# Substitutions in a nanobody against a redoxin domain-containing protein

The target was a redoxin domain-containing protein from Bacillota.

Target sequence: MMLKVGDKLPRFELNDQNENIVSSDQFEGKKLLLSWHPLGFTSVCTDQMRDLAKNYEEITAKGYVPLGFSVDTQPAKFVWANSIGIDYDEIKLLSDFNPFGAYAKELGIFSEDIGASERVNILVDENGVVTWIKVYEKSEYPDFDEVLANL

Starting nanobody, numbered sequentially along the chain: DVQLVESGGGSVQAGGSLRLSCAASGRISDLNALAWFRQAPGKEREFVVAIDTKYRRTSYADSVKGRFTISVDNAKDTVYLQMNSLKPEDTAVYYCAAARYNPSPGTYELYWGLGTQVTVSS

Folding the sequences together gives this model.
Amino acid sequence: MMLKVGDKLPRFELNDQNENIVSSDQFEGKKLLLSWHPLGFTSVCTDQMRDLAKNYEEITAKGYVPLGFSVDTQPAKFVWANSIGIDYDEIKLLSDFNPFGAYAKELGIFSEDIGASERVNILVDENGVVTWIKVYEKSEYPDFDEVLANL
Amino acid sequence: DVQLVESGGGSVQAGGSLRLSCAASGRISDLNALAWFRQAPGKEREFVVAIDTKYRRTSYADSVKGRFTISVDNAKDTVYLQMNSLKPEDTAVYYCAAARYNPSPGTYELYWGLGTQVTVSS
């Protein structure tokens, strides 16, 4: 029962890396880029999140809000975000830790084998409807030019 | 304010082991995350490992996974890094770091130790 193109994105309310609550309701009328990675701190996860930061201006110029997601805890995400140069004013990294993987499970992208989400990029339009999804292999570094081509 | 003091660095041959220690000035249970970073000459400081103190979940960099182990001794207010199967590319200054939640303004603060040198000869 995996999220698919044409579905309404289920509501979320999750803490970011600085313990601030981020709700999908805050983005009514805006497009979203949801960028999921399995466990943080790996080179692929780092490069994936750095791609959001590198392309922040183009993403936002096209009307999207970029958000990162994983099951990592908030204080771990804080340490990681600082180490890889994520600007908190640009990129929020949301923690799906408590209840563990609950939102990833609701989207159908949680992997019991690894105890984390799949690697997935999701585009959502202004009406909360999913317009594009790409699921990657665990060690696959996403081609961010492909994401940008679909904005 | 949190003070972190690393010790246990030194020189070792490739394949050897070292254990680094980081003593905190206050109670380590008041910190939300503990981490080790390293910086080799001419390189950026890089993440090695972190542990969430409440849930004890650990996250390791690819380059050290399976070789390095973080642990926490709450009674001694000390975090450790056990480094096994050391390689010359592990040569770096190793830094202890901690995150502590500050409710005003509602975010974490990051604290750093002064570092301890690890040198791995081939």

All structures and binding outcomes described here were computed, and none was measured.

## Candidate 1: R100K+E109Q

Taken as a pair, R100K+E109Q was predicted to bind more tightly than the starting design, and it became the template for further substitutions. Both positions lay in the binder's CDR3 loop. Before and after, residue 100 had no steady target contact and residue 109 only grazed target F78. Binder Y108 gained packing against target Q17, so the benefit may have been indirect, and neither substitution could be credited separately.

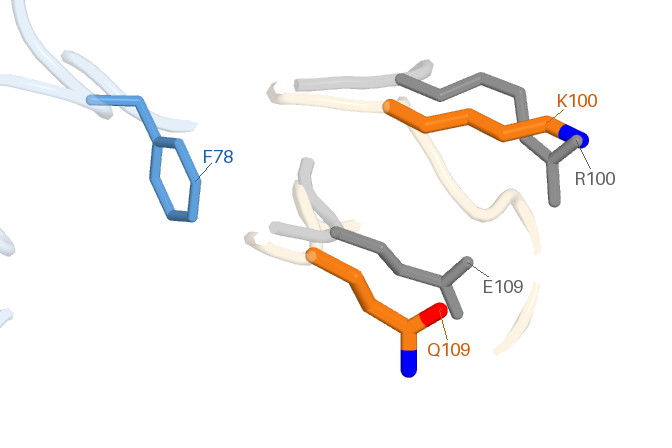
R100K+E109Q is shown with target F78, with old side chains in gray, new ones in orange and target residues in blue. In every panel, a dashed line is a polar contact in that particular model; the discussion ignores those that don't recur across predictions.

## Candidate 2: T107R

The T107R variant's computed affinity was higher than the template's. In CDR3, threonine had hydrogen-bonded to target N18. Arginine packed against target N18 and Y88 and formed a salt bridge with target D89, probably helped by its reach and positive charge. Binder Y108 also gained a backbone hydrogen bond to target N18. T107R was carried forward.

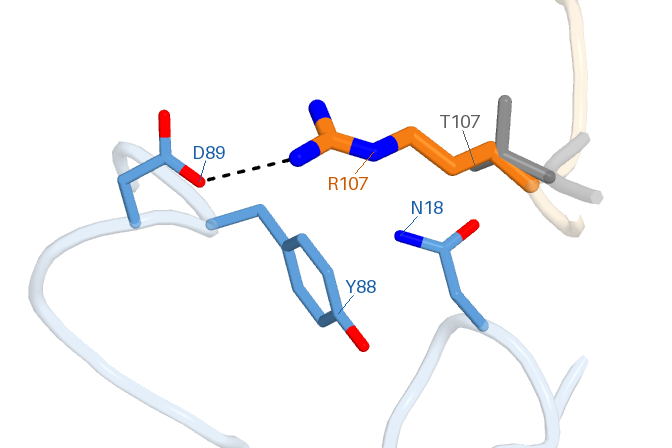
T107R is shown with target N18, Y88 and D89.

## Candidate 3: G106K

Against the template, G106K roughly tied on predicted affinity. This CDR3 glycine had only brushed target N18 and N20. Lysine made a backbone hydrogen bond to N20, while binder A50 lost contact with target F41. The extra bond brought no evident net benefit, and the template stayed.

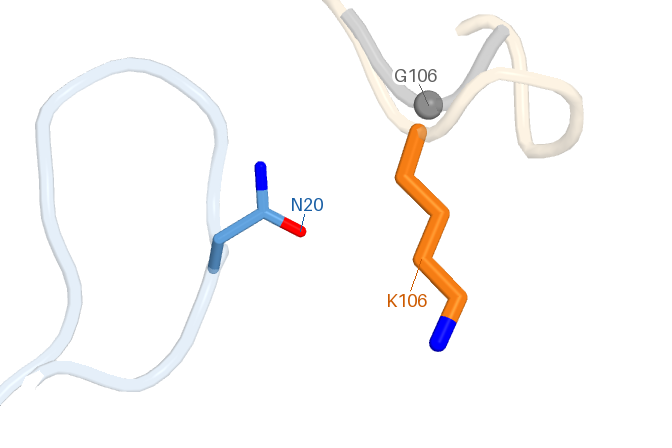
G106K is shown with target N20.

## Candidate 4: A99R

With A99R in place, the binder fell far below the template in predicted affinity. The small CDR3 alanine had rested against target F78. Arginine kept that contact and added, on the target, a salt bridge with E19, a hydrogen bond to the Q17 backbone and packing against P75. However, binder N32, A50 and R57 lost their respective contacts with target P75, F41 and F100. The bulky side chain may have disturbed the wider fit, and it was not kept.

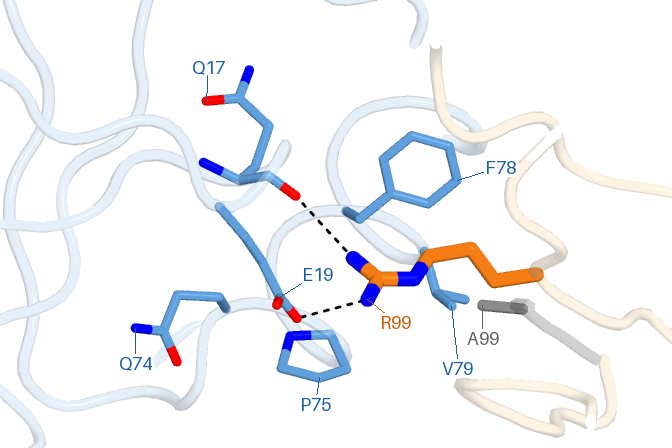
A99R is shown with target Q17, E19, Q74, P75, F78 and V79.

## Candidate 5: Y55N+G106L

Taken together, Y55N+G106L was predicted to bind far less tightly than the template, and was dropped. In CDR2, asparagine still touched target F97, but without tyrosine's aromatic ring. Leucine at 106, like glycine, scarcely met target N18 and N20. Meanwhile, binder R107 lost its contacts with target Y88 and D89. Either the missing ring or a disturbed CDR3 could have been responsible.

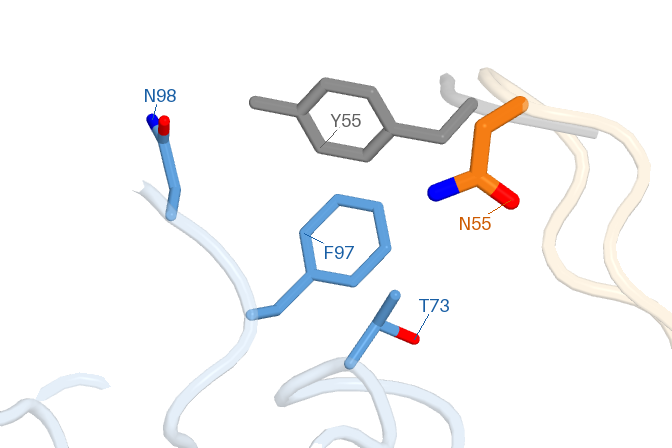
Y55N is shown with target T73, F97 and N98.

## Candidate 6: R107N

The R107N variant's modelled affinity was lower than the template's. Asparagine barely reached target N18 and gave up arginine's packing against target Y88 and salt bridge with target D89. Arginine, which was retained, had now outranked two shorter, neutral residues, suggesting that length, charge or both mattered here.

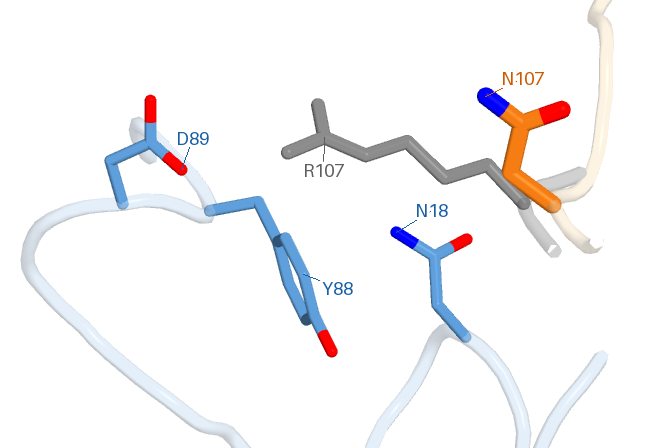
R107N is shown with target N18, Y88 and D89.

## Candidate 7: S59R+A99D

Against the template, S59R+A99D lost heavily on predicted affinity and was set aside. In CDR2, serine had touched target F41, whereas arginine lay against target L39 and hydrogen-bonded to the backbone of target G40. Aspartate at 99 kept alanine's contact with target F78, while binder R57 and D62 parted from target F100 and T42. Placing a negative charge against a nonpolar ring may have been costly, but the two substitutions' effects could not be separated.

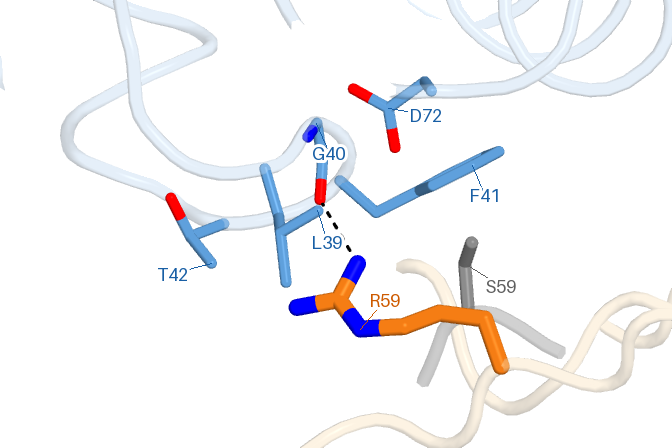
S59R is shown with target L39, G40, F41, T42 and D72.

## Candidate 8: R107N+Y108V

With R107N+Y108V in place, the binder was predicted to underperform the template by a wide margin, and the pair was discarded. It could not be placed reliably on the target, so its contacts were unknown. In the template's CDR3, Y108 had packed against target Q17, N18, E19, P75 and F78, hydrogen-bonding to N18 and E19. Since R107N alone had cost less, replacing this tyrosine with a small valine probably added to the damage.

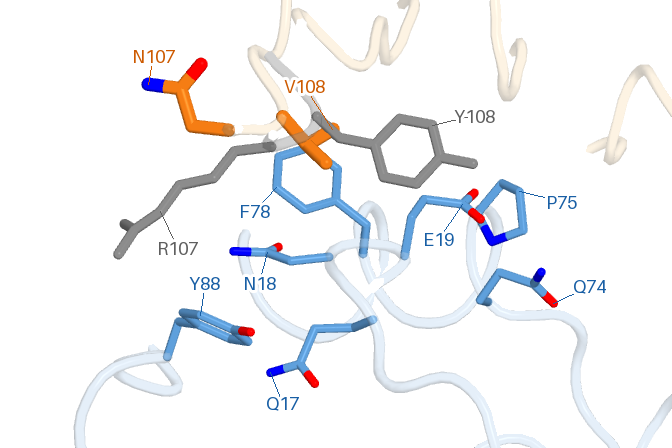
R107N+Y108V is shown with target Q17, N18, E19, Q74, P75, F78 and Y88.

## Candidate 9: D52Y+G106T

As a pair, D52Y+G106T was expected to bind much less tightly than the template, and was not adopted. The CDR2 aspartate had packed against and hydrogen-bonded to target T73, but tyrosine lay against target P75 and A76 instead. Threonine at 106 gained packing and a backbone hydrogen bond with target N20, while binder N32 and R107 lost packing against target P75 and Y88. Crowding at 52 was plausible, although neither substitution was tested alone.

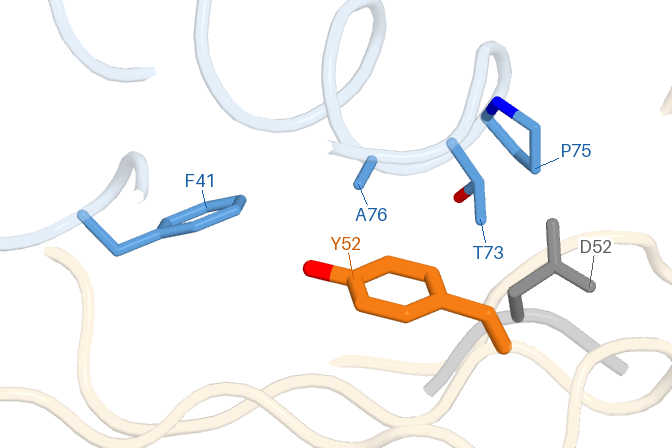
D52Y is shown with target F41, T73, P75 and A76.

## Candidate 10: D52N

The D52N variant's computed affinity was far lower than the template's. Asparagine preserved both the hydrogen bond and the packing with target T73, and the small changes elsewhere did not explain so large a drop. Because the two side chains are similar in shape, aspartate's negative charge may have mattered. Binder D52 stayed.

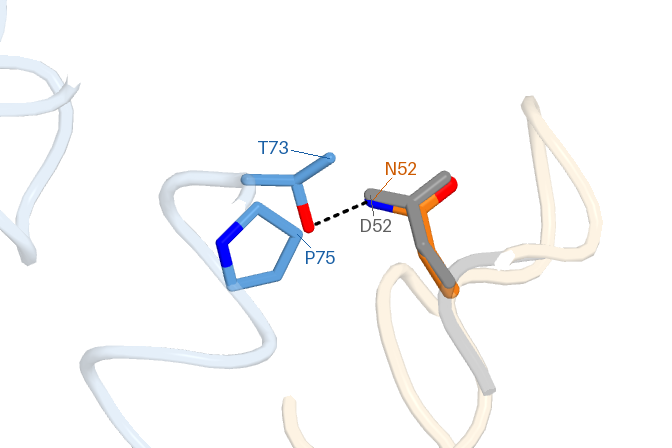
D52N is shown with target T73 and P75.

## Candidate 11: Y101F

Against the template, Y101F came out about level on predicted affinity. Both rings packed against target E19 from CDR3, suggesting that tyrosine's hydroxyl contributed little. The template was unchanged.

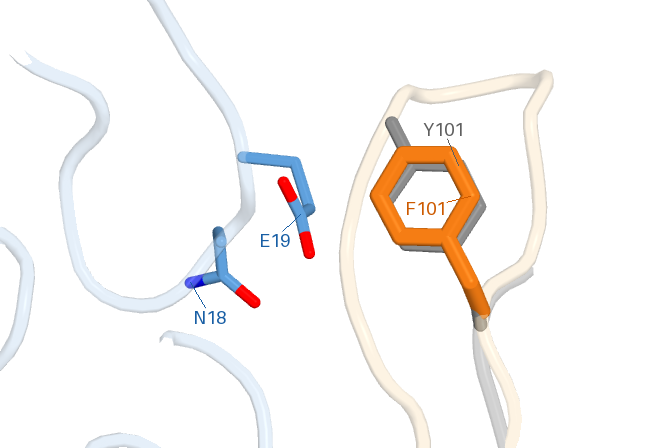
Y101F is shown with target N18 and E19.

## Candidate 12: L110P

With L110P in place, the binder approximately matched the template in modelled affinity. Proline kept this CDR3 leucine's contacts with target F78 and N82. Elsewhere, gains such as a hydrogen bond from binder W112 to target N82 may have offset lost packing against target F41. Leucine was retained.

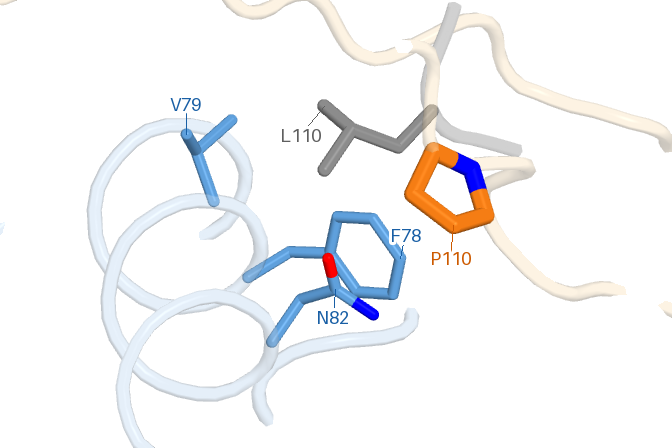
L110P is shown with target F78, V79 and N82.

## Candidate 13: A33L

Taken alone, A33L was predicted to bind more tightly than the template. In CDR1, alanine had touched only target P75, whereas leucine also reached A76 and V79 on the same helical stretch. Fuller coverage of this nonpolar patch apparently outweighed the contacts that binder A50 and S59 lost with target F41, and binder D62 with target T42. This variant became the template.

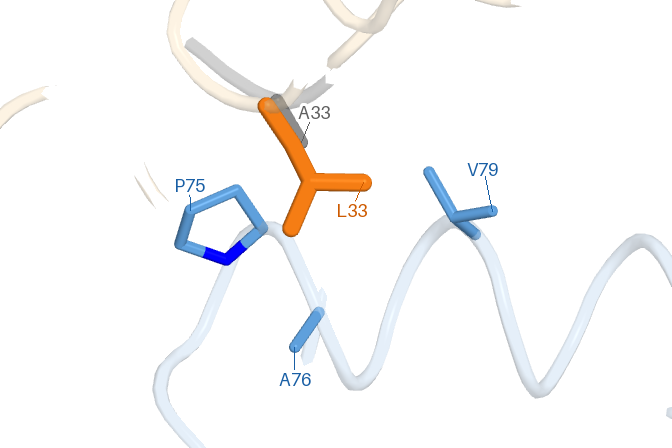
A33L is shown with target P75, A76 and V79.

## Candidate 14: G106K

The G106K variant's computed affinity was about the same as the new template's. Lysine again replaced glycine's glancing contacts with a backbone hydrogen bond to target N20, a bond that seemed to add little in either background. It was not carried forward.

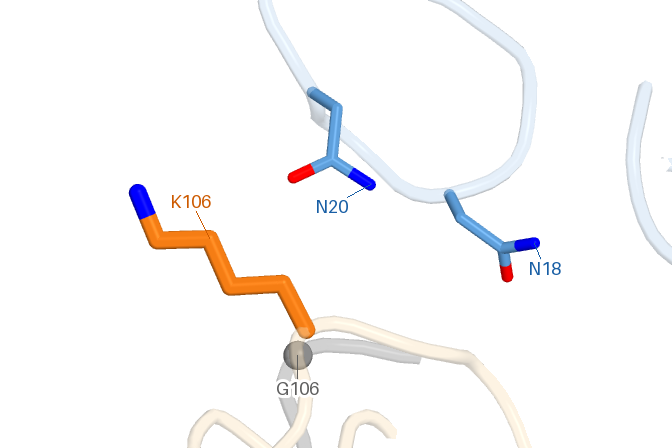
G106K is shown with target N18 and N20.

## Candidate 15: P105L

Against the template, P105L essentially tied on predicted affinity. Neither residue at this CDR3 position made steady contact with the target, which probably explained the tolerance. Binder S59 and D62 regained their contacts with target F41 and T42 without evident benefit, and proline stayed.

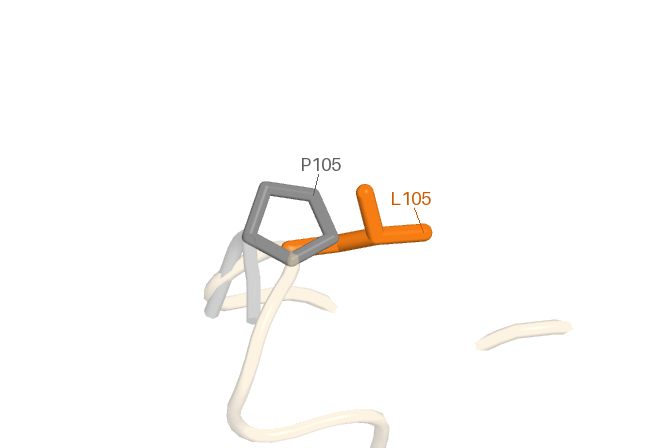
P105L is shown with no target residue near enough to draw.

## Candidate 16: Y55N+Y101N

With Y55N+Y101N in place, the binder was predicted to underperform the template, and the pair was rejected. Binder residue 55 still met target F97, but residue 101 now only skimmed target E19, and R107 lost its packing against target N18. Reduced aromatic surface was a plausible cause, though the loss could not be assigned to either position.

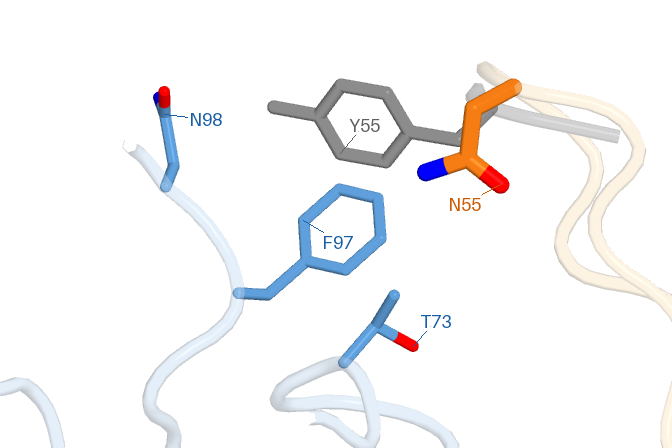
Y55N is shown with target T73, F97 and N98.

## The final design and what the target wants

The best design carried A33L+R100K+T107R+E109Q. It ranked far above the starting nanobody in the predictions, and its interface was modelled with confidence.

Final sequence: DVQLVESGGGSVQAGGSLRLSCAASGRISDLNLLAWFRQAPGKEREFVVAIDTKYRRTSYADSVKGRFTISVDNAKDTVYLQMNSLKPEDTAVYYCAAAKYNPSPGRYQLYWGLGTQVTVSS

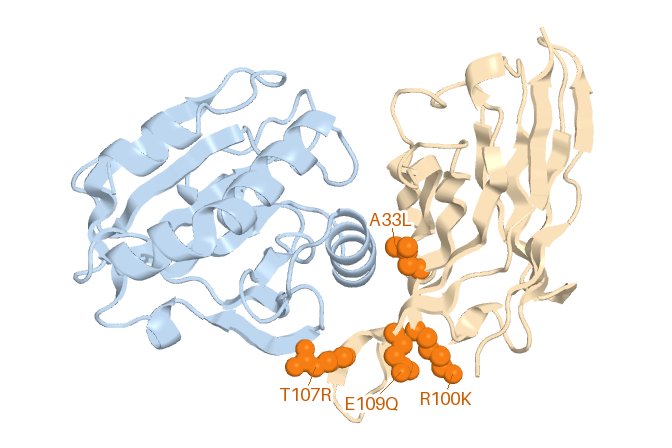
The final complex is shown with the target in pale blue, the binder in pale orange and side chains that differ from the start as orange spheres.

The predictions favored nonpolar coverage of the target's helical surface at P75, A76, F78 and V79. The binder supplied it with leucine at 33, a small alanine at 99, framework F37, and leucine or proline at 110. Binder Y108 linked that surface to target Q17, N18 and E19 through packing and hydrogen bonds. Arginine was preferred at binder position 107, reaching target N18 and Y88, although its salt bridge with target D89 was not among the final model's contacts.

In CDR2, the predictions favored aspartate at 52 against target T73, while binder Y55 and R57 covered target F97, with R57 also reaching target F100. Tyrosine and phenylalanine served about equally at binder position 101, and the single substitutions at 105 and 106 offered no gain.

The predictions argued against arginine at binder position 99 and asparagine at 52 or 107. On the less direct evidence of paired substitutions, they also disfavored aspartate at 99, tyrosine at 52, and removing the rings at 55, 101 or 108. Added contacts alone did not ensure tighter predicted binding.